Researcher: What surface does the binder cover? The target is the mosquito protein AAEL012067-PA, from Stegomyia, possibly just one domain of it.

Target sequence: MSRLIQVTALECYECFGVNECNGEQKDHTVQCEDTIAQAVFGQISSLFYPTLQDSLVRNGKFQCSSFRFTRQGEVNASILIRGCMFETREELCRIQASPANFGVLNCHACRSNRCNGSAAFGWNVLLVMASLVASLWMAK

Starting nanobody, numbered sequentially along the chain: EVQLVESGGGLVQTGDSLRLSCAASGSTFNIFMMAWFRQAPGKQRELVARVLFNGSTRYADFAKVRFTISRDTAKQTVYLQMSSLRPEDTAVYYCAVLQNLETYWGQGTQVTVSS

A model of the two together, with the target as the first chain:
Amino acid sequence: MSRLIQVTALECYECFGVNECNGEQKDHTVQCEDTIAQAVFGQISSLFYPTLQDSLVRNGKFQCSSFRFTRQGEVNASILIRGCMFETREELCRIQASPANFGVLNCHACRSNRCNGSAAFGWNVLLVMASLVASLWMAK
Amino acid sequence: EVQLVESGGGLVQTGDSLRLSCAASGSTFNIFMMAWFRQAPGKQRELVARVLFNGSTRYADFAKVRFTISRDTAKQTVYLQMSSLRPEDTAVYYCAVLQNLETYWGQGTQVTVSS
């Protein structure tokens, strides 16, 4: 009788890679827990967020996330991931991404069930530092 | 950098079983996911099953009962055991590996199920 009240874990879409995320399994969901969030964290931190470990808050709470990376000169994303992520001290998508691999990283994070679907990219875009010219031209 | 070698396809009859194998070689460090996809004529490539580095699996609805994915981490080999095959399972089956957020594909192996 250790658990008399059902605790509803956050439910997120989960997919790894463009083929799973754009295929018939794109609407598959999971309930968030540490091992699921660790999988997403391990994948995105090594390539895009070298300091993300320093921002994690491991308090048993999670957020849904979606990451899409398009290489410079390409129209289709080469990297797509959706899944649970640990909570973060600052907003996940405001954390500065690494400028590696010359492209655009789109990040979306949210805290309601199934909020990280394909139509739900946020406008908190961390720009790749290798080149950004549009804002300079508009400021003239 | 990873190379994939698929085997085990062929022509079988309805109700037969077949086991596909895919061995990864080359730079196999930190393989996150190994998977099987299939593509029937005139259709888009679709996930059959995948297995993560931690053993977690997922199956397409059509595969949940009849197919089993497994992986041998020491050999970096993924298997797909297919049973109770139907003509609808006729397709080219592709092995895929997700490593460092990039997908690598095998050459594909044809599975043909006659009625």

Modeller: It covers acidic residues E14 and E20, nearby F16, N19, Q25 and H28, a helical stretch with A39, Q43 and L47, and strand residues R71 and I79. None of these binders has been made or tested, so structures and binding effects alike are predictions. Each variant is compared with the template, the best design so far.

Researcher: Tell me plainly whether F32->I/R50->V helps or harms binding.

Modeller: It harms predicted binding badly. In the template, CDR1's F32 rests against the target's F16, A39 and Q43, while CDR2's R50 forms salt bridges with its E14 and E20. The swaps remove a ring and a charge together, and no reliable pose emerges, so neither can be blamed alone.

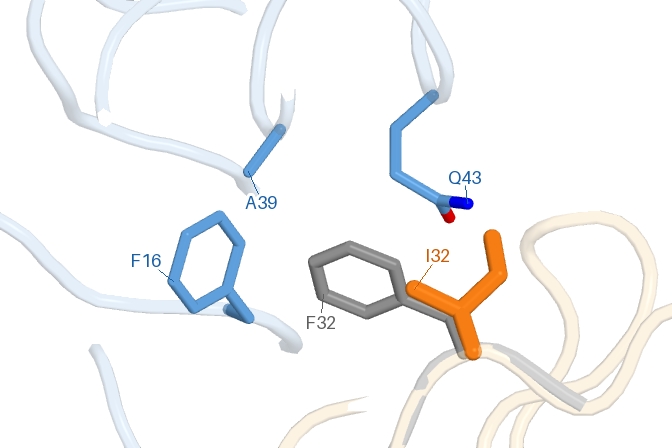
F32->I laid onto the earlier pose beside target F16, A39 and Q43, with the old side chain gray, the new one orange and target residues blue. Throughout, dashed lines are the polar contacts of just the one model drawn; the discussion ignores those that don't recur across predictions.

Researcher: Determine whether binding rises after T103->E.

Modeller: Yes, it is predicted to rise. T103 in CDR3 has no lasting contact. Glutamate reaches the target's G17 and hydrogen-bonds to N19 and the backbone of V18 and N19. That reach probably explains the gain, even though the binder's R58 lets go of target E14. This becomes the template.

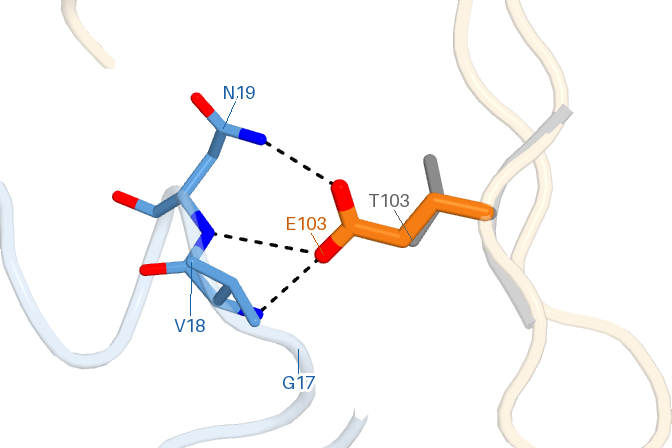
T103->E with target G17, V18 and N19.

Researcher: Does binding get worse or better with R58->Y/N100->Y?

Modeller: Better, the predictions say. In CDR2, Y58 gives up arginine's salt bridge to target E20 and backbone hydrogen bond to Q25, but still lies against Q25 and H28. In CDR3, N100 only grazes the target's Q43 and L47, whereas Y100 settles on that leucine. Broad rings plausibly suit both spots, though the credit can't be divided. Both swaps carry forward.

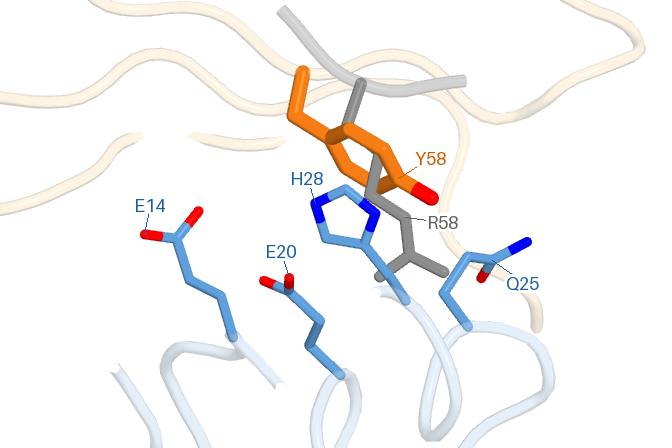
R58->Y with target E14, E20, Q25 and H28.

Researcher: Sort F32->Y/Y100->W into a bin: stronger binder, weaker binder or no change.

Modeller: Weaker, as modelled. Y32 keeps the target's F16 and Q43 and adds a hydrogen bond to its A39 backbone, and W100 still meets target L47. However, the binder's L101 loses the target's L47 and I79 and shifts toward S78 and F102. The bulkier pair may displace CDR3.

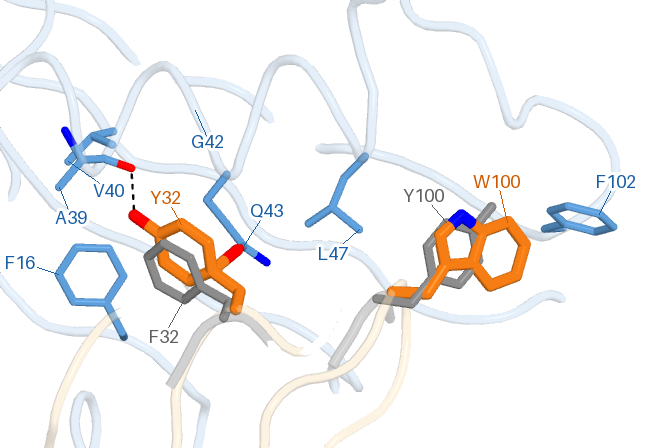
F32->Y/Y100->W with target residues including F16, A39, Q43 and L47.

Researcher: Would L52->F make a better or a worse binder?

Modeller: A much worse one, by prediction. L52 in CDR2 sits on the target's F16. Phenylalanine keeps that contact and adds A39, but the binder's Y58 loses target Q25 and its E103 stops leaning on V18. I infer that the ring is too large here and disturbs contacts elsewhere.

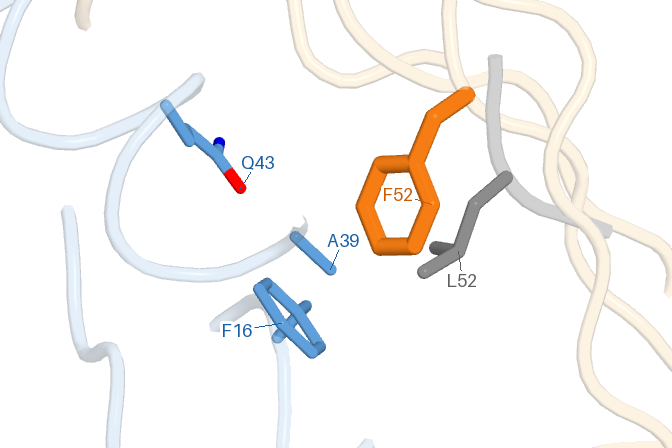
L52->F with target F16, A39 and Q43.

Researcher: Does E102->L help or harm?

Modeller: Neither, really, in the predictions. This CDR3 position trades a salt bridge with the target's R71 for nonpolar contact with its I79. The binder's neighbouring L101 gains target Q43 but loses F48 and F69. The changes seem to cancel, and the template keeps E102.

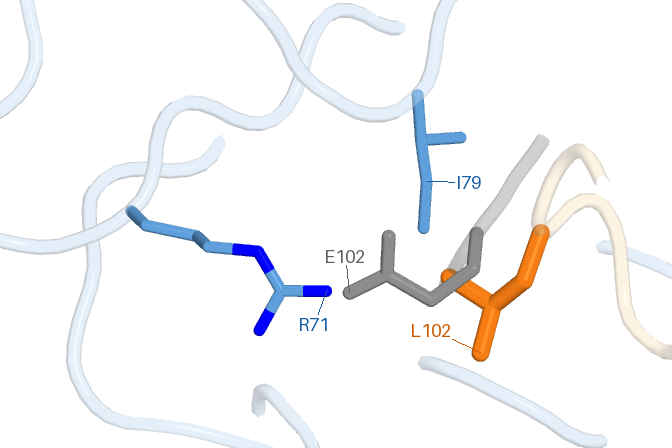
E102->L with target R71 and I79.

Researcher: Does binding rise after Y58->P/Y100->F?

Modeller: No, predicted binding falls steeply, with no dependable pose. Proline removes the ring lying on target Q25 and H28 and constrains the backbone, while F100 merely drops a hydroxyl from the ring beside target L47. Proline is the likelier culprit, but this pair can't establish that.

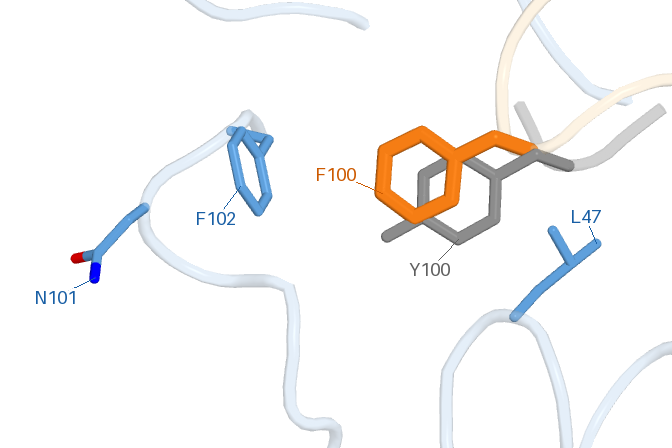
Y100->F with target L47, N101 and F102.

Researcher: Is binding worse or better with R50->N/L101->V?

Modeller: Worse, as computed, and the pose changes. N50 abandons the target's E14, E20 and F16 and hydrogen-bonds to its R71. L101 nestles among the target's L47, F48, F69 and I79, but the shorter valine only brushes F48, P99 and L105. Either loss could be responsible.

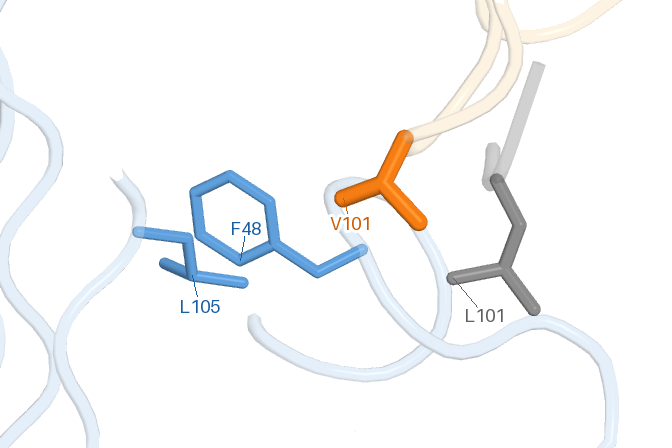
L101->V with target F48 and L105, the old binder laid onto the new pose.

Researcher: Which bin takes F32->W/Y100->L: stronger, weaker or no change?

Modeller: No change is predicted. W32 leaves the target's F16, keeps Q43 and reaches S46 and L47, while L100 only skims L47 and I79. Tryptophan may cover some of the helix surface that the smaller leucine gives up. The template stays.

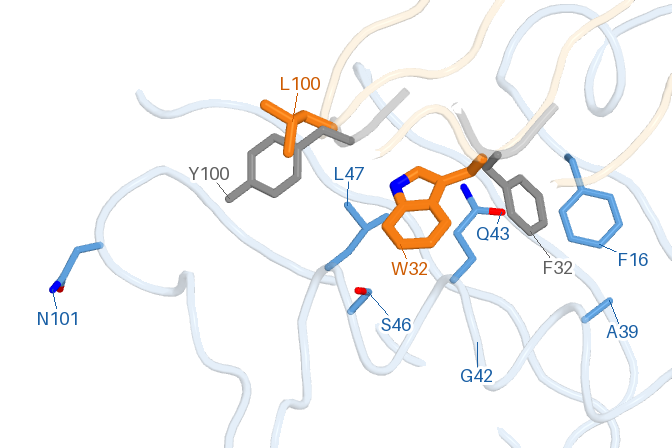
F32->W/Y100->L with target residues including F16, Q43, S46 and L47.

Researcher: Assess whether Y58->Q makes a better or a worse binder.

Modeller: A far worse binder is expected. Glutamine still touches the target's H28 and even hydrogen-bonds to it, but loses Q25. The binder's F37 and R50 also lose close packing with target E20. Tyrosine's broad face apparently supports this region in a way one hydrogen bond can't replace.

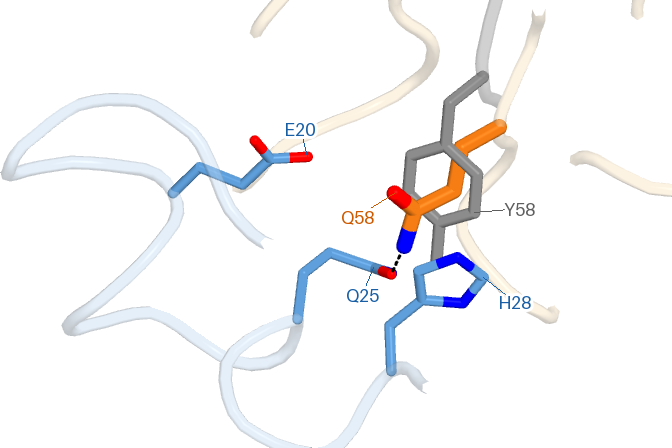
Y58->Q with target E20, Q25 and H28.

Researcher: Tell me whether R50->N alone helps or harms.

Modeller: Neither, as modelled. N50 again exchanges the salt bridges to target E14 and E20 for a hydrogen bond to R71, in a different pose. That points to L101->V as the costly half of the earlier pair. Since the binder moves, it doesn't show that R50 is dispensable in the template's pose, and arginine stays.

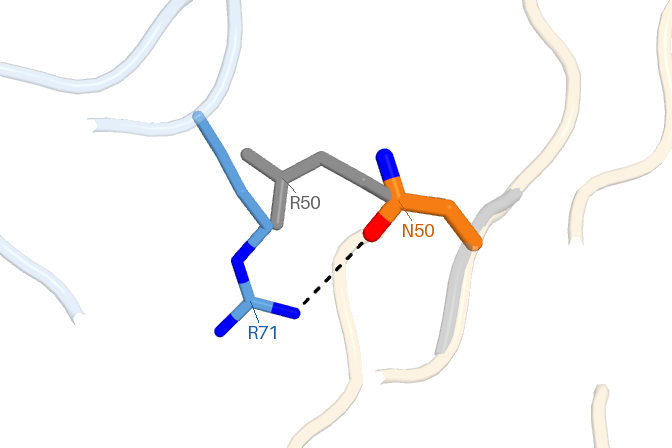
R50->N with target R71, the old binder laid onto the new pose.

Researcher: Determine whether binding rises after L98->K.

Modeller: No, it drops sharply in the predictions, leaving no trustworthy pose. L98 in CDR3 lies against the target's F16 and I79. Burying lysine's charge between those nonpolar side chains is probably too costly.

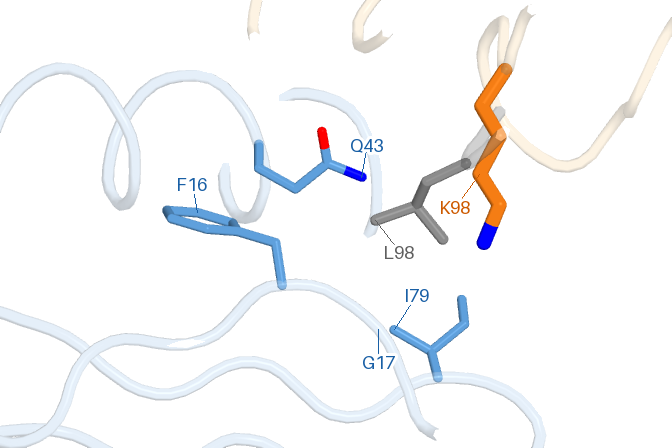
L98->K with target F16, G17, Q43 and I79.

Researcher: Does S56->R make binding worse or better?

Modeller: Better, by prediction. S56 in CDR2 has no persistent contact. Arginine forms a salt bridge with the target's E14 and rests on its I36, so both its charge and its length seem useful. The binder's Y58 also gains a hydrogen bond to target Q25. This is the new template.

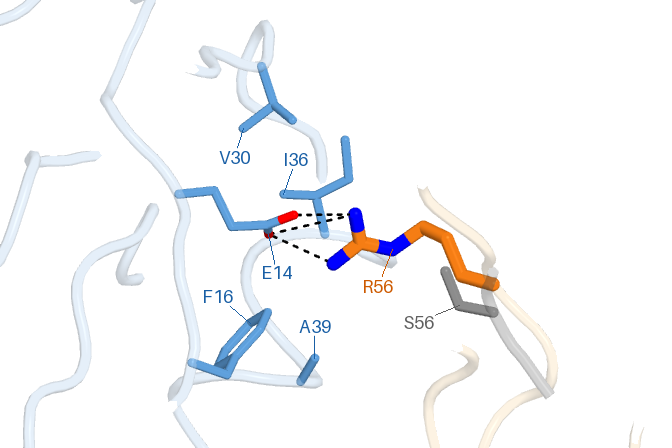
S56->R with target E14, F16, V30, I36 and A39.

Researcher: Sort N54->F: stronger, weaker or no change.

Modeller: Weaker, as computed. N54 in CDR2 lightly touches the target's T35 and A39, while phenylalanine finds no stable partner. The binder's F32 and F53 both lose target A39, which suggests the swap unsettles the loops beside that helix.

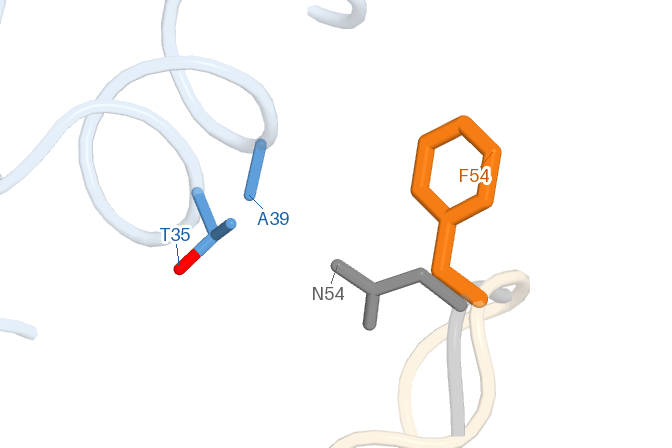
N54->F with target T35 and A39.

Researcher: Does R50->K/L98->F give a better or a worse binder?

Modeller: A far worse one is predicted. K50 keeps the salt bridges to target E14 and E20 but loses F16. F98 keeps the target's F16 and adds G17 and Q43, while the binder's L101 loses target F69 and its E103 no longer rests on V18. Crowding is plausible, but the contacts don't fully explain so large a drop, and neither swap is isolated.

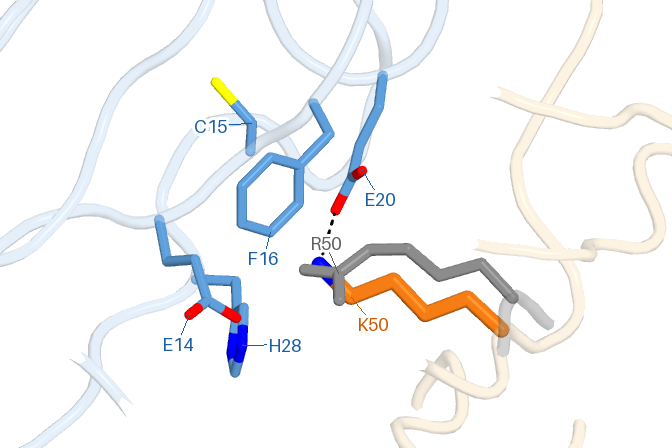
R50->K with target E14, C15, F16, E20 and H28.

Researcher: Which design is best overall?

Modeller: The one carrying S56->R/R58->Y/N100->Y/T103->E. Its predicted binding is far better than the start's, and its interface is modelled with confidence.

Final sequence: EVQLVESGGGLVQTGDSLRLSCAASGSTFNIFMMAWFRQAPGKQRELVARVLFNGRTYYADFAKVRFTISRDTAKQTVYLQMSSLRPEDTAVYYCAVLQYLEEYWGQGTQVTVSS

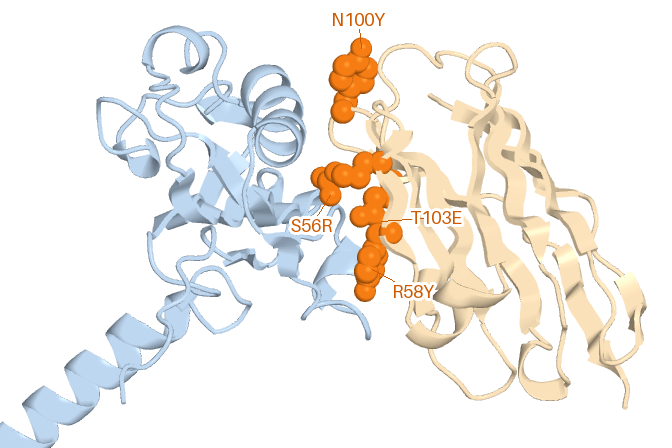
The final complex, with the target pale blue, the binder pale orange and side chains that differ from the start as orange spheres.

Researcher: What does this target want from a binder?

Modeller: The predictions favor a close nonpolar fit around the target's F16, supplied by the binder's F32, M33, L52 and L98. They also favor leucine at binder position 101, long enough to reach the target's L47, F48, F69 and I79.

Around that core, they favor arginines at binder positions 50 and 56 facing the acidic patch, tyrosine at 58 across target Q25 and H28, and glutamate at 103 hydrogen-bonding to target V18 and N19. Binder position 102 accepts glutamate or leucine, and the case for tyrosine at 100 rests only on paired swaps.

They disfavor a positive charge at binder position 98, phenylalanine at 52 or 54, glutamine at 58 and probably a shorter side chain at 101. Extra bulk often adds a local contact while costing others, so judge each swap across the whole interface.